A minibinder against a Polaribacter DUF485 protein

The target is a DUF485 domain-containing protein from Polaribacter: MNPTEKQQQKNDSIIKYWETKRGNRVKYAILQSLYFAIPFSIVFQAIESLQGFLTLNFAFKFLTIFSVYFLLTYYVSYNIYEKKYQKLKKQD

The starting design is a 65-residue minibinder: SKAVIIGHLTGYGVAIIGVLSVKKNPDLSPETTEKLKLIIILAGILTAIVVELKVLLKDDEDDDN

Structure prediction before any mutation:
Amino acid sequence: MNPTEKQQQKNDSIIKYWETKRGNRVKYAILQSLYFAIPFSIVFQAIESLQGFLTLNFAFKFLTIFSVYFLLTYYVSYNIYEKKYQKLKKQD
Amino acid sequence: SKAVIIGHLTGYGVAIIGVLSVKKNPDLSPETTEKLKLIIILAGILTAIVVELKVLLKDDEDDDN
Repeated sequence: MNPTEKQQQKNDSIIKYWETKRGNRVKYAILQSLYFAIPFSIVFQAIESLQGFLTLNFAFKFLTIFSVYFLLTYYVSYNIYEKKYQKLKKQD
Repeated sequence: SKAVIIGHLTGYGVAIIGVLSVKKNPDLSPETTEKLKLIIILAGILTAIVVELKVLLKDDEDDDN
């Protein structure tokens, strides 16, 4: 497989992935943030204290991680994926 | 979704290693420990997103043949 065909396969994969996500910016950002923040906050709470899972401190840690990730995904990741997608679609 | 997976694994790794290193240091005050944990958590989040986006964009600039 030559390099041009390999790049086209990668470009097609990016297009297929983003077409399923680009229609709902808020849903994309929420789901990505949940997928990251739920396991991440559980791991960090477990390292700190196994009895703290039902406390307000755990809830605030989760909300902080979720909020930071959500904002970065909503304002940065979405825009970069969309710019890449539009560039690839125009090169057709 | 490979970019997402690679980004998440890298971000988790950075954050887990950093927090465990802070917990190993008994000389840190409680206030210093909490500040460092926050910085490490933010670094993990940033690393996850940066690595994901680097994987997404990698072949546009590094393969000039």

The site is helical and largely hydrophobic. The binder's first helix lays His8, Tyr12, Ala15 and Val19 against target Tyr35, Phe36, Phe40 and Phe44. Its second helix follows the target from Ile65 past Tyr69 and Leu72 to Tyr81, with charged target residues such as Glu48 and Lys84 at either end. All structures and outcomes here are computed predictions, untested by experiment. Substitutions always refer to the binder.

The first mutant, p.Ile16Tyr in the first helix, leaves predicted binding about unchanged. The isoleucine rests on target Val43, whereas the longer tyrosine reaches Ile47, a turn further along. Trading one hydrophobic contact for another seems to gain nothing, and the starting design stays.

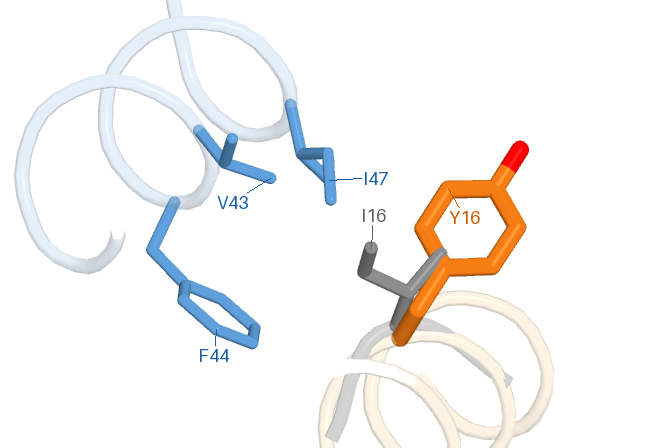
The p.Ile16Tyr substitution near target Val43, Phe44 and Ile47, with the old side chain gray, the new one orange and target residues blue. Here and below, any dashes link polar atoms that lie close in one sampled model; the text follows the consensus of the predictions, so the two can differ.

Combining p.Ile49Leu and p.Leu53Val in the second helix with p.Asp59Trp in the tail gives a poorer predicted binder. Leucine keeps target Tyr69 and Leu72, but the shorter valine holds only Ile80, giving up Ser77 and Tyr81. Tryptophan exchanges a salt bridge to target Lys10 for packing against Lys10 and Ile14 and a backbone hydrogen bond to Gln7. Either the lost packing or the lost charge pair could be responsible.

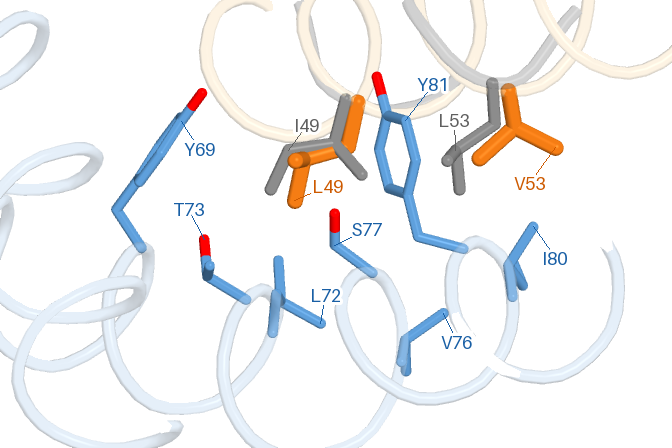
The p.Ile49Leu and p.Leu53Val substitutions beside target Tyr69, Leu72, Ser77, Ile80 and Tyr81.

On its own, p.Ile45Phe is predicted to diminish binding greatly. Binder Ile45 sits midway along the second helix, among target Phe36, Ile65, Val68 and Tyr69. With phenylalanine the complex cannot be modelled reliably, so there are no new contacts to read. A rigid ring is probably too large for this enclosed spot.

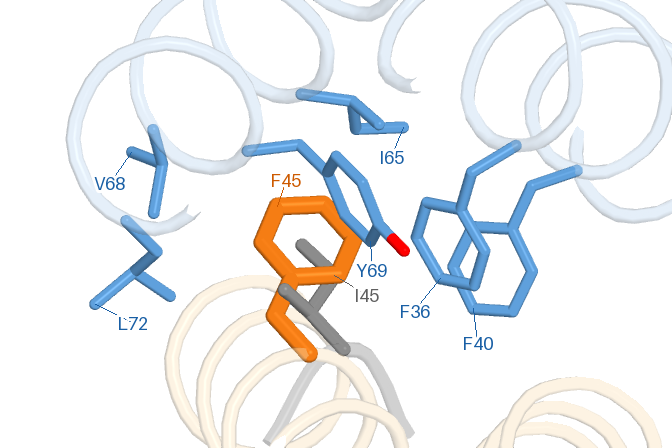
The p.Ile45Phe substitution among target Phe36, Ile65, Val68 and Tyr69.

The mutant with p.Ile41Met and p.Ile45Thr is a better predicted binder than the start. Like isoleucine, the flexible methionine touches target Ile65, but it also reaches Phe40 and Phe44. The smaller threonine keeps target Phe36 and Tyr69 while releasing Ile65 and Val68, and binder Glu34 gains a salt bridge to target Lys61. Methionine's reach is an attractive explanation, though the two substitutions cannot be separated. This becomes the best design so far.

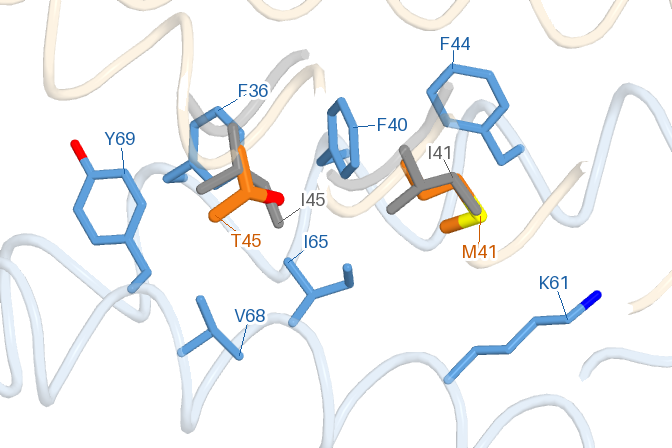
The p.Ile41Met and p.Ile45Thr substitutions with target Phe36, Phe40, Phe44, Ile65 and Tyr69.

Adding p.Lys37His, p.Gly44Trp and p.Leu53Val to that design makes a far poorer predicted binder. Beforehand, binder Lys37 pairs with target Glu48, Gly44 just grazes target Phe36, and Leu53 covers target Ser77, Ile80 and Tyr81. The mutant has no dependable placement. Tryptophan where there was no side chain may crowd the interface, but all three substitutions are suspects.

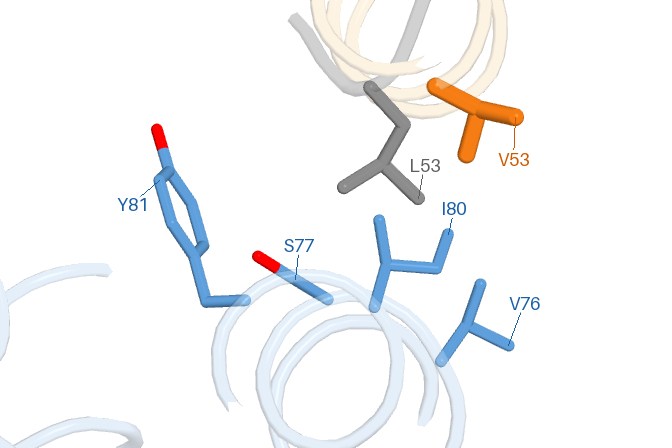
The p.Leu53Val substitution near target Val76, Ser77, Ile80 and Tyr81.

Together, p.Val4Asp, p.Leu42Phe and p.Leu53Arg are predicted to diminish binding sharply. Early in the first helix, aspartate turns a marginal contact into a hydrogen bond with target Tyr81. Phenylalanine shifts from leucine's target partners, Ile65 and Val68, to Thr64 and Val68, and arginine retains only target Ile80. Bringing two charges against a mostly nonpolar surface may cost more than the hydrogen bond returns.

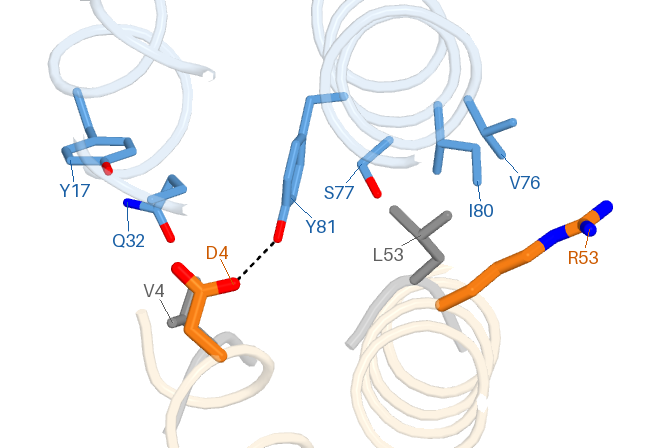
The p.Leu53Arg and p.Val4Asp substitutions with target Tyr17, Gln32, Ile80 and Tyr81.

With p.Tyr12Phe and p.Leu53Tyr, predicted binding is level with the best design so far, and neither is kept. Phenylalanine preserves the packing against target Phe36, Pro39 and Phe40 but lacks the hydroxyl that bonded to their stretch of backbone. The new tyrosine hydrogen-bonds to target Ser77 and touches Val76 in place of Tyr81. A loss and a gain may cancel, or both may be minor.

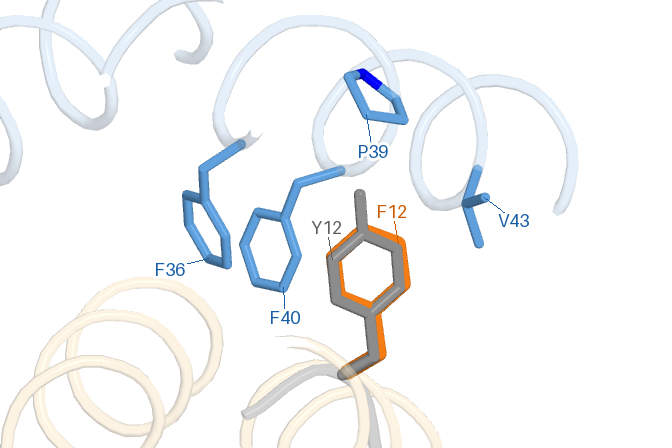
The p.Tyr12Phe substitution against target Phe36, Pro39, Phe40 and Val43.

The second-helix set p.Glu34Lys, p.Ile49Val and p.Leu56Val makes no appreciable difference to predicted binding and is set aside. Lysine finds no lasting partner, removing both the attraction to target Lys61 and the repulsion from Glu48, which may balance. Binder Val49 still meets target Tyr69 and Leu72, while Val56 keeps target Tyr81 and swaps Ile14 for Lys84. Smaller aliphatic side chains appear tolerable here.

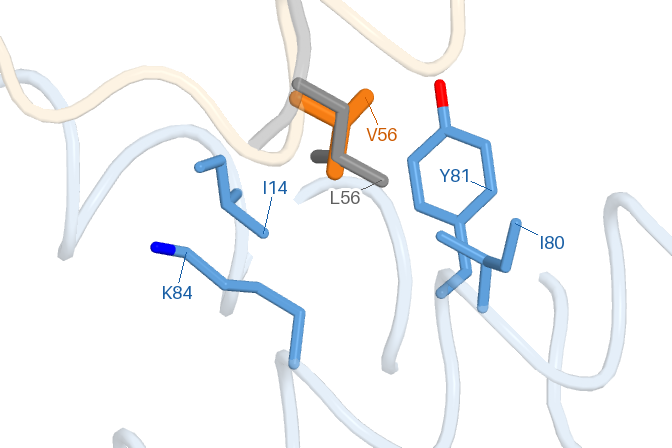
The p.Leu56Val substitution beside target Ile14, Ile80, Tyr81 and Lys84.

The combination of p.Ile5Pro, p.Ile40Thr and p.Asp64Asn is predicted to boost binding. These lie in the first helix, second helix and tail respectively, and none makes a persistent target contact before or after. The contacts therefore do not explain the gain, which might come through the binder's own conformation. All three are carried into the best design so far.

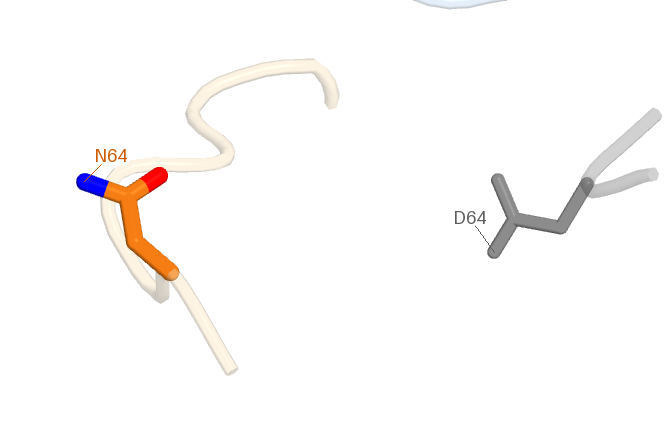
The p.Asp64Asn substitution, with the old binder laid onto the new pose and no target residue near enough to draw.

A mutant bearing p.Lys23Phe, p.Glu34Tyr and p.Ile49Phe is a much poorer predicted binder. At position 23, a hydrogen bond to the backbone of target Ile47 becomes simple packing. At 34, the salt bridge to target Lys61 gives way to packing against Asn57 and Lys61. Binder Phe49 keeps target Leu72 but leaves Tyr69 for Val76 and Ser77. The rings find surface to lie on, apparently without making up for the interactions they replace.

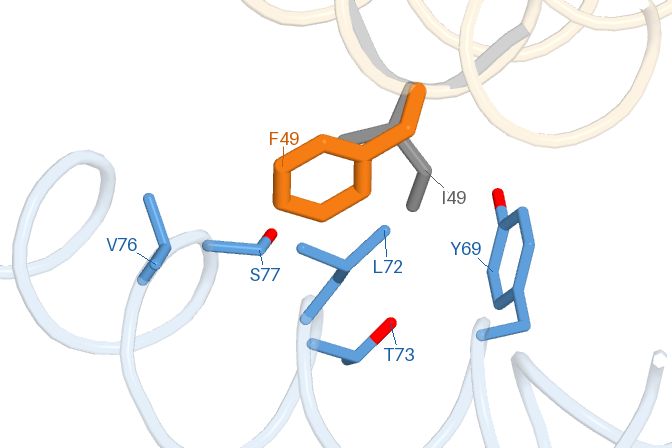
The p.Ile49Phe substitution near target Tyr69, Leu72, Val76 and Ser77.

The single substitution p.Gly44Val is predicted to diminish binding severely. Glycine only brushes target Phe36, while valine presses against Phe40. In the binder's first helix, Tyr12 loses its hydrogen bond to the target Phe40 backbone, and Ala15 and Ile16 come away from target Phe44. This suggests that a side chain at 44 acts as a wedge, disturbing the neighbouring helix's fit.

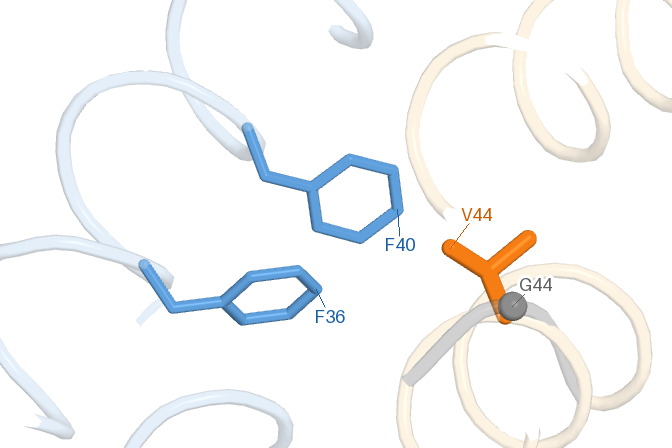
The p.Gly44Val substitution facing target Phe36 and Phe40.

Pairing p.Glu34His with p.Leu56Tyr, at opposite ends of the second helix, yields a poorer predicted binder. Histidine gives up the salt bridge to target Lys61 and hardly reaches Asn57. Tyrosine trades target Ile14 for Lys84, and binder Glu52 stops packing against target Tyr81. The earlier mutant with Lys34 and Val56 tolerated the same lost bridge and the same trade, so tyrosine's bulk may be the difference.

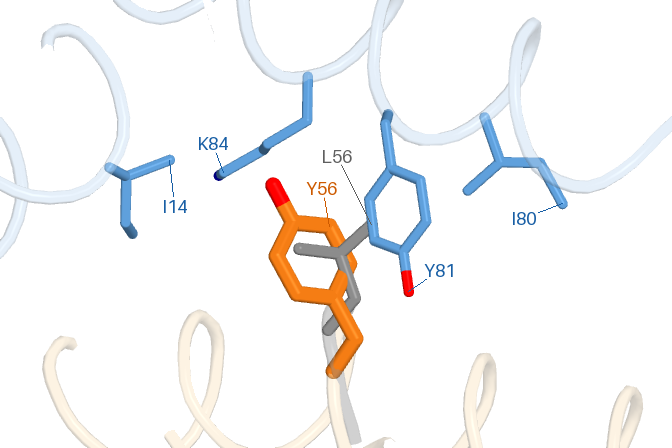
The p.Leu56Tyr substitution beside target Ile14, Ile80, Tyr81 and Lys84.

With p.Lys37Tyr alone, the design is a better predicted binder. Lysine's salt bridge to target Glu48 is replaced by tyrosine lying against that residue. Binder Tyr12 shifts its packing from target Phe36 to Val43 and Phe44, and binder Leu38 picks up target Phe60. An exposed charge pair is often worth little in water, and the ring may seat this end of the interface better. This is now the best design so far.

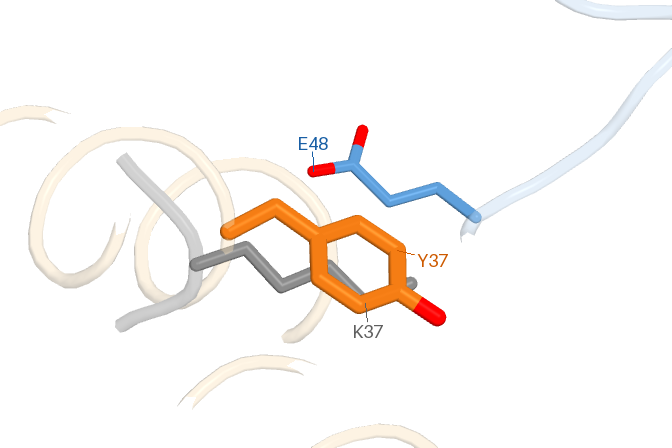
The p.Lys37Tyr substitution next to target Glu48.

On that background, p.Gly44Tyr is predicted to diminish binding greatly. Where glycine scarcely meets target Phe40, the ring contacts both Phe36 and Phe40. Binder Tyr12, however, loses its hydrogen bond to target Phe40 and its packing against Val43 and Phe44. As with valine, filling this space seems to come at the first helix's expense.

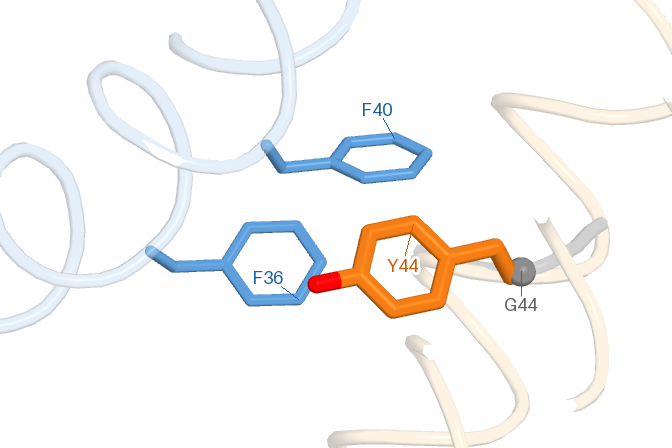
The p.Gly44Tyr substitution facing target Phe36 and Phe40.

Introducing p.Tyr37Asn and p.Thr45Val produces a far poorer predicted binder. Asparagine hydrogen-bonds to target Glu48 instead of packing against it, and valine adds target Ile65 to threonine's contacts with Phe36 and Tyr69. Binder Tyr12 slips away from target Val43 and Phe44, and binder Glu34 loses its bridge to target Lys61. Removing the ring at 37 plausibly undoes its benefit, though losing threonine's hydroxyl may also matter.

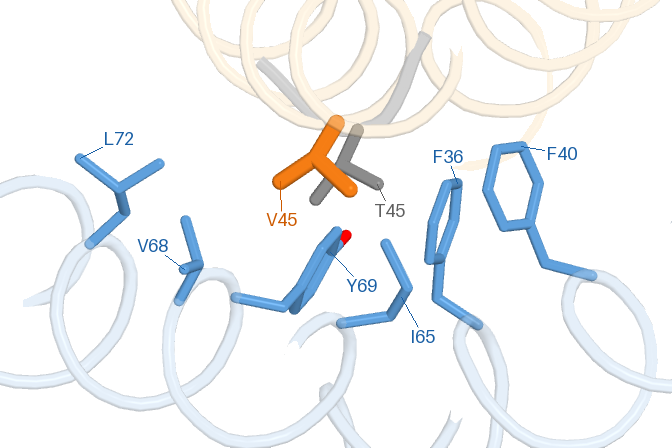
The p.Thr45Val substitution among target Phe36, Ile65, Val68 and Tyr69.

The pair p.Glu34Arg and p.Leu42Trp is predicted to diminish binding by a wide margin. Glutamate engages target Asn57 and Lys61, whereas arginine settles on nothing. Tryptophan touches the same target residues as leucine, Thr64 and Val68, while binder Tyr12 and Ile16 both lose target Phe44. Since a positive charge at 34 was tolerated in an earlier combination, bulk at 42 is the likelier cause, although it is not tested alone.

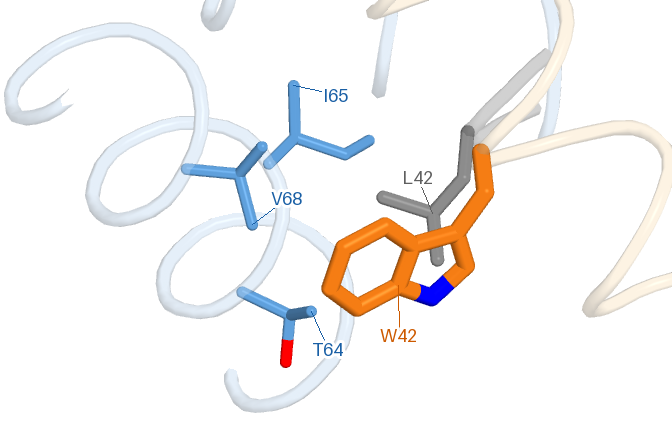
The p.Leu42Trp substitution near target Thr64, Ile65 and Val68.

The best design overall carries p.Ile5Pro, p.Lys37Tyr, p.Ile40Thr, p.Ile41Met, p.Ile45Thr and p.Asp64Asn. It is a far better predicted binder than the start, with a confidently modelled interface. Its sequence is: SKAVPIGHLTGYGVAIIGVLSVKKNPDLSPETTEKLYLITMLAGTLTAIVVELKVLLKDDEDDNN

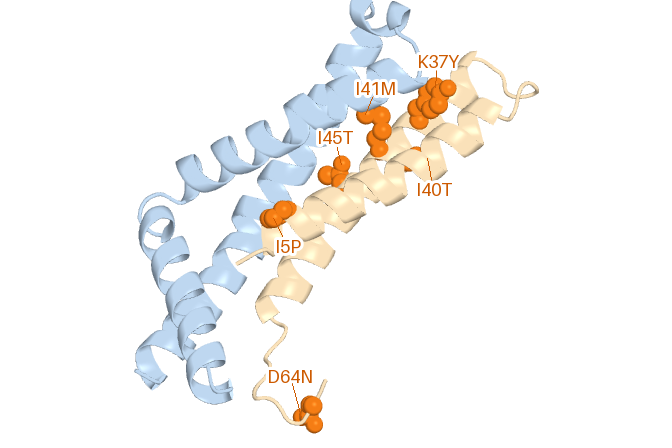
The whole final complex, with the target pale blue, the binder pale orange and side chains that differ from the start as orange spheres.

The predictions favor a binder that fits closely around target Phe36, Phe40, Phe44 and Tyr69. On the binder's first helix, that means His8, an aromatic ring at 12, and nonpolar Ala15, Ile16 and Val19. On the second, it means glycine at 44 and a flexible methionine at 41 together with a compact threonine at 45. Aliphatic side chains at binder positions 42, 49, 53 and 56 follow the target from Val68 to Tyr81, with tyrosine also tolerated at 53 in one combination. At the edge, tyrosine at 37 is preferred to lysine against target Glu48, while the charge at binder position 34 seems negotiable.

The clearest things to avoid in the binder are a larger residue at 44 and a ring at 45. Aromatics at 42, 49 or 56, and valine or arginine at 53, also look unfavorable, though they appear only alongside other substitutions. A new contact is expected to help only if both helices stay seated on the target's phenylalanines.